A tryptophan on a β-strand is the landmark of this site on the target, a Group 2 Ig-like domain from Fontimonas thermophila. A leucine and a tyrosine lie nearby, and the neighbouring loops are rich in acidic residues. The binder is a nanobody, numbered sequentially along its chain. All structures here are computer models, and every effect on binding is predicted from them rather than measured.

Target sequence: MSRWRLEVPTRIFDFTDAEILGLRVTPERSELFYPDTLQLQAFGWFEDGYERPVRRDVTWTSLDADLVSVATAGSEIGKVTPQGAEGLATVRATARNTEGELKADADIRVYRP

Starting nanobody: DVQLVESGGGVVQPGGSLRLSCVASGYISSIKLIGWYRQAPGKEREKVAHIYSSGTTKYADSAKGRFTISRDESKNTVYLQMNSLRPEDTAAYYCRAITLVPFRVYWGQGTLVTVSS

Backbone model:
Amino acid sequence: MSRWRLEVPTRIFDFTDAEILGLRVTPERSELFYPDTLQLQAFGWFEDGYERPVRRDVTWTSLDADLVSVATAGSEIGKVTPQGAEGLATVRATARNTEGELKADADIRVYRP
Amino acid sequence: DVQLVESGGGVVQPGGSLRLSCVASGYISSIKLIGWYRQAPGKEREKVAHIYSSGTTKYADSAKGRFTISRDESKNTVYLQMNSLRPEDTAAYYCRAITLVPFRVYWGQGTLVTVSS
């Protein structure tokens, strides 16, 4: 098996832009104590073989808006803010490629001290 | 822990056809994307065609209309049918696969295609 000798990063110009193949969010699981906030980050896995942070091409959605909100634009994009109730919330990052929609979830347990 | 073995390369006259094969083995259920790159002498490696696990295909402009990528899941094999071959198609052709869990890139050893009179 000689894959290392052939995995030279030929990153550059076989296509104008490498297409995103997959998405992950960090931290994937967290505890959040009201009124603290949490900054999420999204990473893309690309067809050129690289993982890179992604910001502008990711849409953030709170699946539990009564528990947490998430910033969808600006310098704080991905920032989770608790709303006062306790529980388990999911925040979703979404991106698109030519096959459709890619999703990654962060699970956040919210406590009210 | 994916292995890729190419075959089907050879010498062919302009206008001829070849079919390349890439047999995948190991943990192949994790493959998201598999396809073909080529590298001609003195040139950078370039994408030719690939097929997603969903069955969606994509082609470089140089391949559209002449090359067809296909998959036989019963044999864990991806094919590149190359028709109307030209001298500029002369290259080493490499199979490449990408998995997502974990995210990894695998390459085959390559198979040579020479198009000349």

At the start, the binder's CDR3 lays I98, L100, F103 and V105 across the target's L21, W45, E47, G49 and Y50. From CDR2, Y52 and S54 hydrogen-bond to the target's E19 and E99, respectively. The binder's K32, K47 and K58 form salt bridges with the target's E99, E47 and E19, in that order. All mutations below are in the binder, and each variant is made from, and compared with, the best design so far.

## Variant 1

With T56S, L100Q and V105L, the nanobody is predicted to bind far worse. No reliable bound arrangement emerges, so the new contacts are unknown. L100 had rested against the target's L21 and W45, and a polar glutamine plausibly suits that greasy surface poorly.

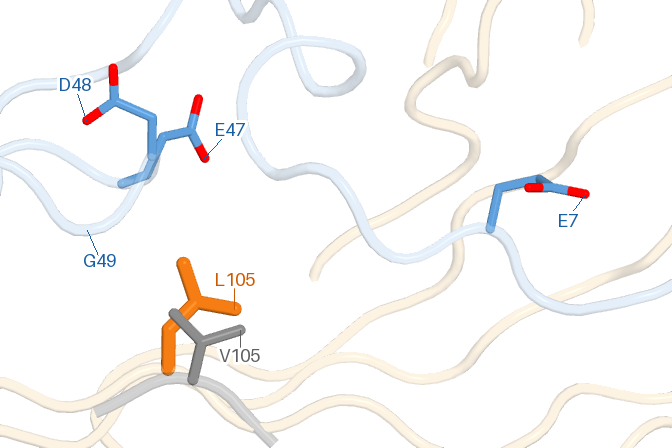
V105L near the target's E47, D48 and G49, with the old side chain gray, the new one orange and target residues blue. Dashes in these pictures mark polar contacts in a single prediction; some don't hold up in repeat predictions, and the text doesn't count them.

## Variant 2

S53R, T56S and V101P together give a predicted gain. T56 only grazed the target's E99, whereas S56 hydrogen-bonds to it, while R53 and P101 make no lasting contact. The binder resettles, bringing F103 against the target's F46 and giving up K32's salt bridge. The new hydrogen bond may explain the gain, though no mutation is tested alone. All three are carried forward.

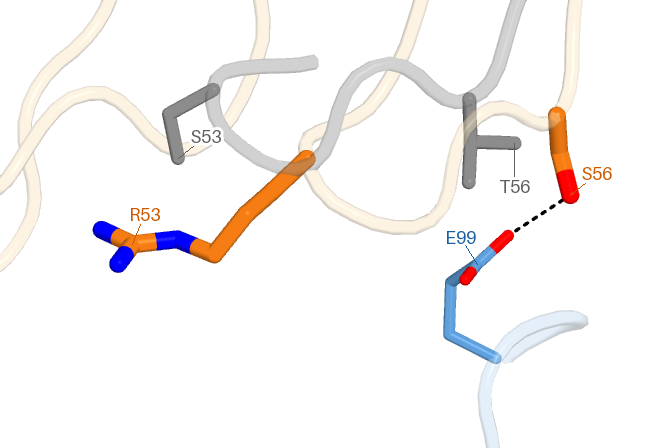
T56S and S53R with the target's E99.

## Variant 3

The CDR2 pair Y52L and S54Q is computed to be favorable. Y52, by now hydrogen-bonded to the target's E47, gives way to a leucine lying against the target's E19 and E99. Q54 leans on E99 and adds hydrogen bonds involving the backbone of each partner. As the binder moves, its G55 also bonds to E99 and its H50 to the target's E47. The smaller leucine may let the loop close around E99. Both mutations are kept.

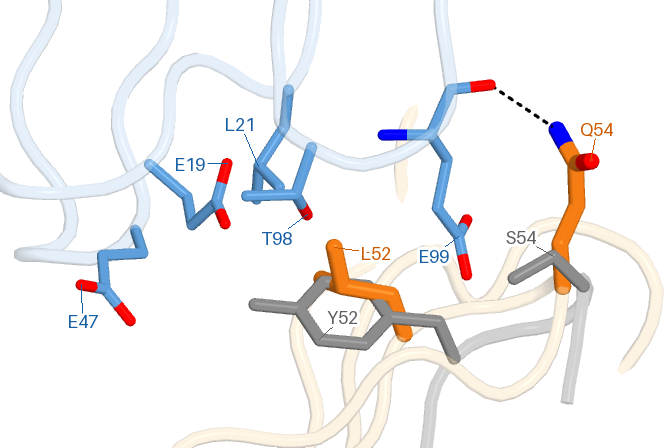
Y52L and S54Q among the target's E19, E47 and E99.

## Variant 4

S56K, I98S and F103I bring a large predicted loss. K56 touches the target's E99 but forms neither the serine's hydrogen bonds nor a salt bridge. In CDR3, S98 bonds to the backbone of the target's E47 but leaves L21, and I103 loses the target's F46 and Y50. Polar and nonpolar contacts erode together, so the cause may be shared.

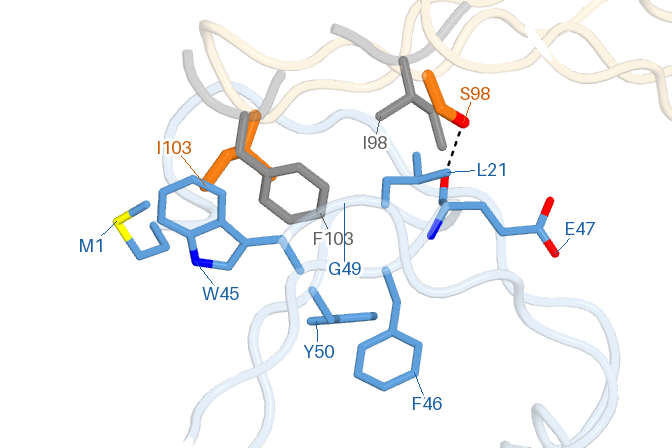
F103I and I98S by the target's L21, W45, E47 and Y50.

## Variant 5

Combining L52Y, Q54D and S56E is computed to be unfavorable. Y52 regains its hydrogen bond to the target's E47, but D54 puts a negative charge beside the target's E99, and E56 finds no stable partner. Repulsion probably helps undo the hydrogen bonding around E99, and new salt bridges from the binder's K58 do not make up for it.

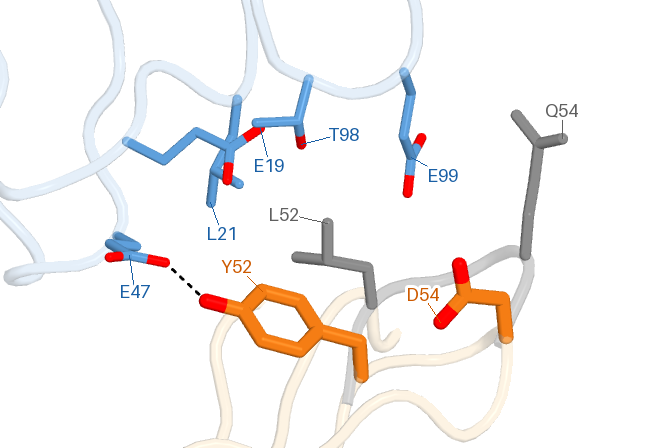
L52Y and Q54D near the target's E19, E47 and E99.

## Variant 6

The variant carrying L52F and Q54N is inferior by the score. F52 spreads further than leucine, reaching the target's L21, N97 and T98, and N54 keeps the glutamine's kinds of contact. Yet the binder shifts, and its G55 and S56 lose their hydrogen bonds to the target's E99. The ring's extra contact seems a poor trade for them.

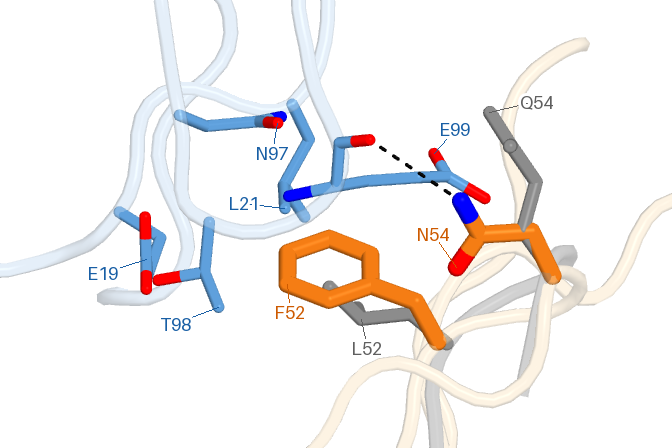
L52F and Q54N with the target's E19, L21, N97, T98 and E99.

## Variant 7

L52Y, R53T and R96Y are predicted to weaken binding. Y52 turns to the target's E47, and T53 makes no lasting contact. In CDR3, R96 had hydrogen-bonded to the backbone of that same E47, whereas Y96 lies against the target's I12. The repositioned binder also loses K47's salt bridge and a backbone bond from Q54, any of which could matter.

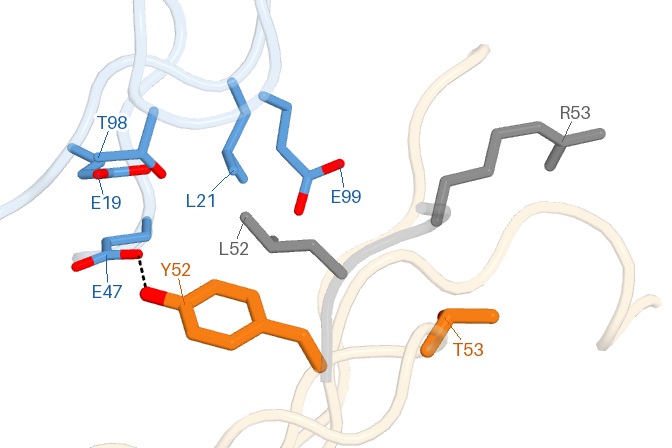
L52Y and R53T near the target's E19, E47 and E99.

## Variant 8

Q54S with F103K is far inferior by the score, and the complex cannot be modelled with confidence. F103 had covered the target's W45, F46, G49 and Y50, a largely aromatic surface that offers a lysine's charge little. Serine already occupied position 54 in earlier designs, which makes F103K the likelier cause.

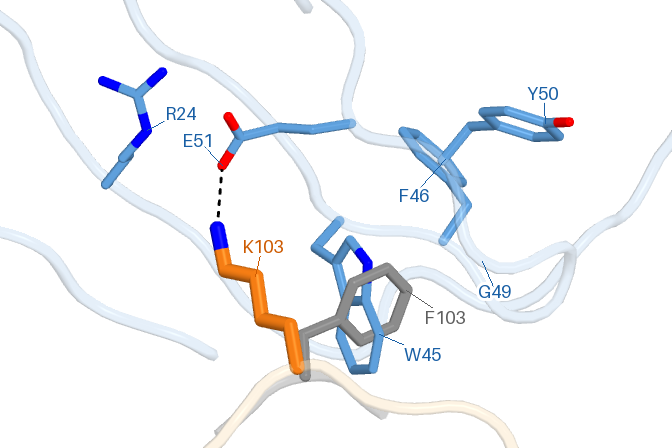
F103K by the target's W45, F46, G49 and Y50.

## Variant 9

A predicted loss follows from L33I, L52Y and Q54S. In CDR1, L33 had rested on the target's E47, which I33 only brushes. The other mutations reverse variant 3: S54 retains a hydrogen bond to the target's E99, but the backbone bonds at positions 54 and 55 disappear. This supports the value of L52 and Q54 as a pair.

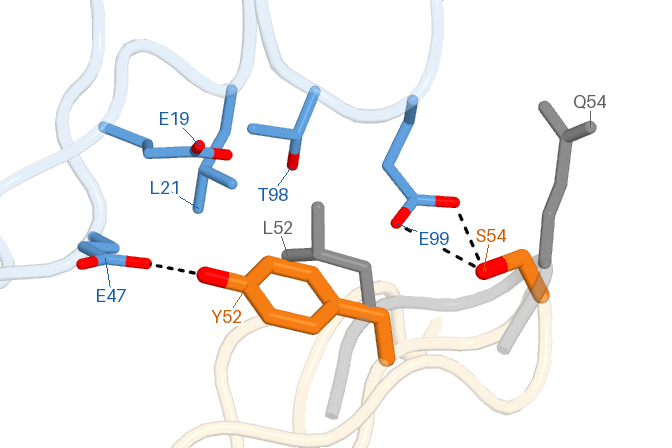
L52Y and Q54S among the target's E19, E47 and E99.

## Variant 10

With K32Y, L33F and R53L, the design is predicted to bind worse. Y32 stays against the target's L21 and adds a hydrogen bond to N97, F33 remains on the target's E47, and L53 bonds to the target's E99 through its backbone. The binder's H50 does lose its bond to E47, but the contacts do not clearly explain the result.

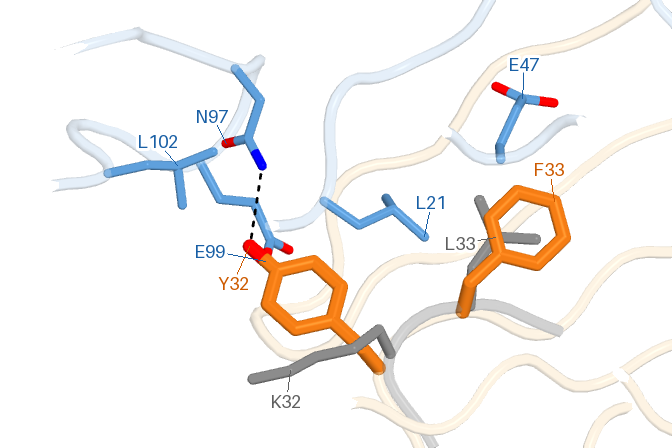
K32Y and L33F near the target's L21, E47 and N97.

## Variant 11

S56P and F103L are computed to be strongly unfavorable. Proline has neither a hydroxyl nor a backbone NH, so P56 touches the target's T98 and E99 without the serine's hydrogen bonds. L103, like isoleucine before it, reaches the target's W45 and G49 but not F46 or Y50. An aliphatic side chain appears to be an incomplete substitute for the ring.

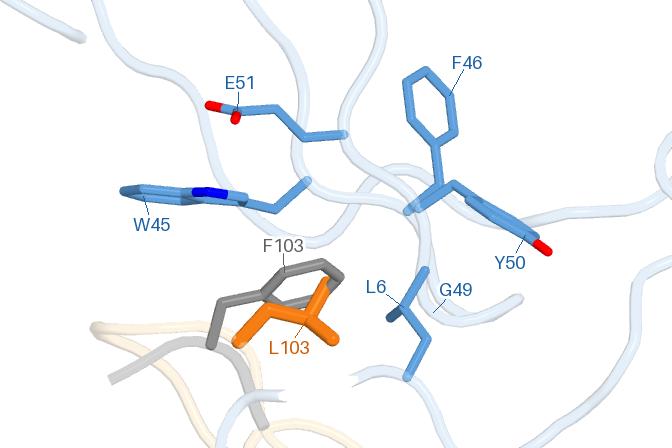
F103L by the target's W45, F46, G49 and Y50.

## Variant 12

The design with K32V and L100I is superior by the score. Both positions keep their partners: the target's L21 for V32, and L21 and W45 for I100. Lysine 32 had already lost its salt bridge, so a compact nonpolar valine may suit its surroundings better. The binder's K58 also gains a salt bridge to the target's E47, while L33 leaves that residue. Both mutations join the best design so far.

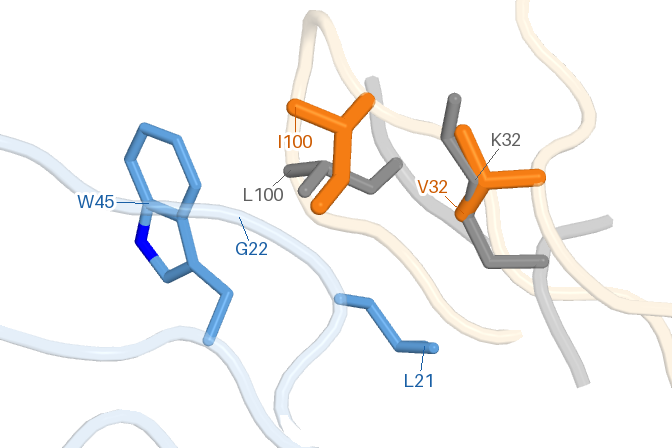
L100I and K32V with the target's L21, G22 and W45.

## Variant 13

I98V, F103S and V105I produce a large predicted loss. The shorter V98 keeps the target's L21 but loses E47, and I105 settles against the target's G49. S103 hydrogen-bonds to the backbone of the target's F46 while abandoning W45, Y50 and E51. That bond is probably a poor replacement for broad aromatic contact.

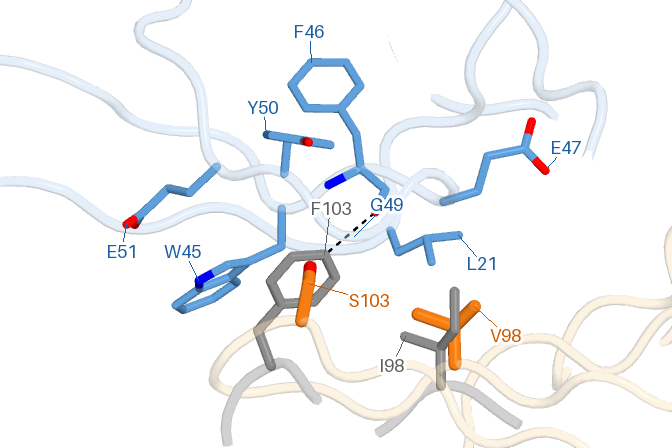
F103S and I98V near the target's L21, W45, E47 and Y50.

## Variant 14

L52V and I100M leave the nanobody predicted to bind much worse. M100 retains the target's L21 and W45 and adds G22, but V52 loses the target's E19 and hardly reaches E99. As the binder shifts, Q54 and G55 lose backbone bonds to E99. Valine may be too short to support CDR2, although methionine could also contribute.

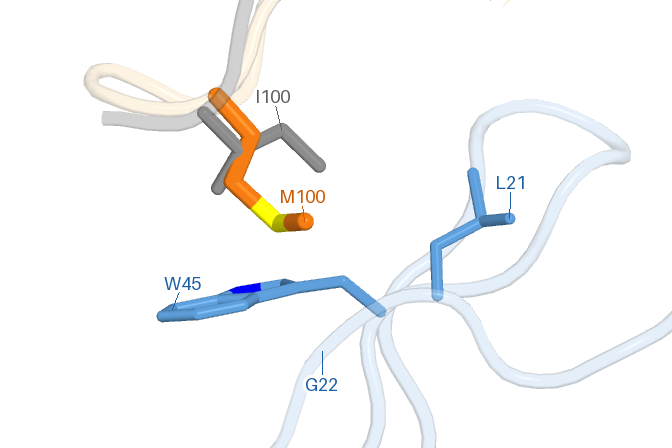
I100M with the target's L21, G22 and W45.

## Variant 15

Introducing I98H and V105A is computed to be highly unfavorable. H98 touches the target's L21 and E47 as isoleucine did, and A105 gives up only slight contact with the target's R5 and G49. The binder moves and loses K58's salt bridge. These changes hardly account for so large a loss, though a flat, polar ring may fit poorly against L21.

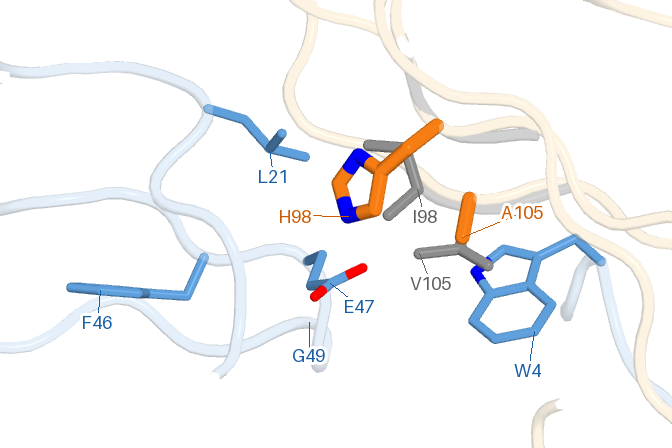
I98H and V105A near the target's L21, E47 and G49, with the old binder laid onto the new pose.

## Variant 16

L52Y with I98F is far inferior by the score. Y52 now hydrogen-bonds to the target's E19, and F98 keeps the target's L21 and E47, but the binder is displaced and K58's salt bridge breaks. Earlier variants containing L52Y lost less, hinting that a ring at position 98 adds a cost even when it is nonpolar.

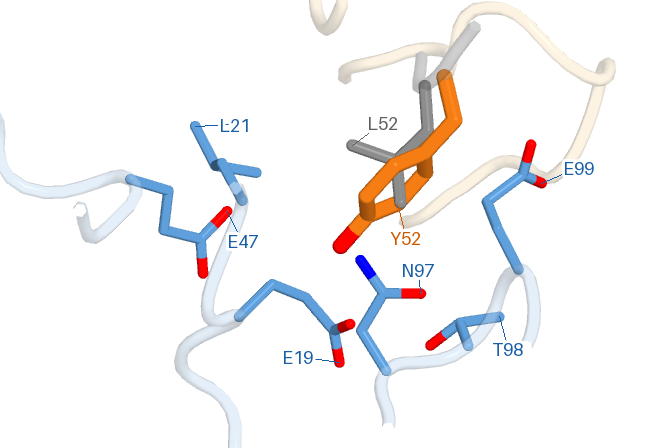
L52Y among the target's E19, L21, E47 and E99.

## Variant 17

I98Y and F103S amount to a large predicted loss, with no dependable model of the complex. They put a bulky ring where isoleucine met the target's L21 and E47, and remove the ring that covered the target's W45 and Y50. Either change could plausibly unseat CDR3.

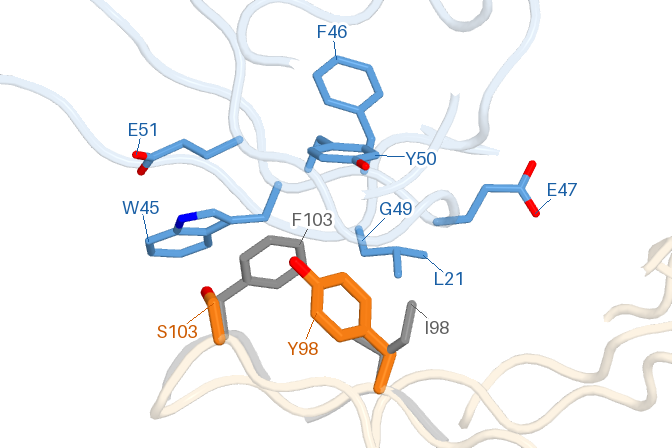
I98Y and F103S by the target's L21, W45, E47 and Y50, with the variant laid onto the earlier design's pose.

## Variant 18

With L33D, L52D and Q54N, predicted binding is far worse, and the binder finds no convincing position. L33 had contacted the target's L21, and L52 the target's E19 and E99. Aspartates remove that nonpolar surface and bring negative charge to an already acidic site, so repulsion is a likely contributor.

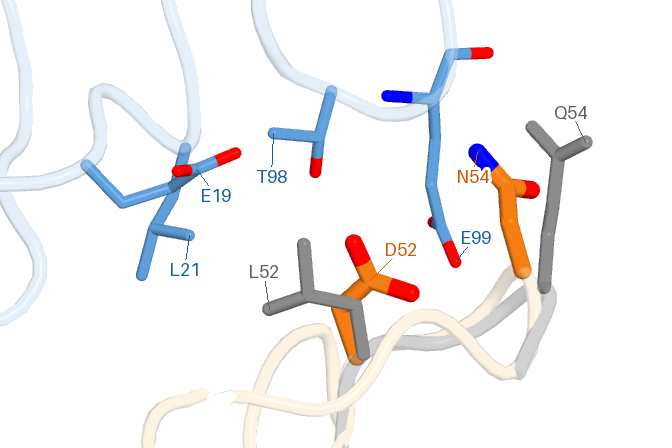
L52D and Q54N near the target's E19 and E99, with the variant laid onto the earlier design's pose.

## What the target wants

The best design overall is variant 12, which carries K32V, Y52L, S53R, S54Q, T56S, L100I and V101P. It is predicted to bind far better than the starting nanobody, and its interface is modelled with confidence.

Final nanobody: DVQLVESGGGVVQPGGSLRLSCVASGYISSIVLIGWYRQAPGKEREKVAHILRQGSTKYADSAKGRFTISRDESKNTVYLQMNSLRPEDTAAYYCRAITIPPFRVYWGQGTLVTVSS

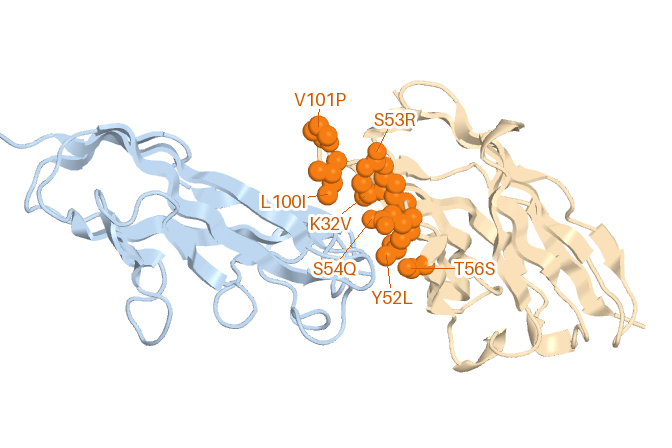
The whole final complex, with the target pale blue, the binder pale orange and side chains that differ from the start as orange spheres.

Because mutations always came in groups, preferences at single positions remain inferences. On the nonpolar part of the site, the predictions favor phenylalanine at binder position 103, spanning the target's W45, G49, Y50 and E51. They also favor branched aliphatic side chains around the target's L21, supplied by the binder's V32, L33, I98 and I100. Every variant that replaces F103 or I98 is predicted to bind far worse.

At the target's E99, the predictions favor a snug, neutral stretch of CDR2, with a medium-sized leucine at position 52 and hydrogen bonds from Q54, G55 and S56. The target's E47 takes the positive and polar partners: salt bridges from the binder's K47 and K58, a hydrogen bond from H50, and a bond to its backbone from R96.

The predictions argue against acidic side chains facing the target's glutamates, against rings or shorter side chains at binder positions 52 and 98, and against giving up the ring at 103 or the serine at 56. An added contact is expected to be worth little if it disturbs the hydrogen bonds to the target's E99 or uncovers its nonpolar patch.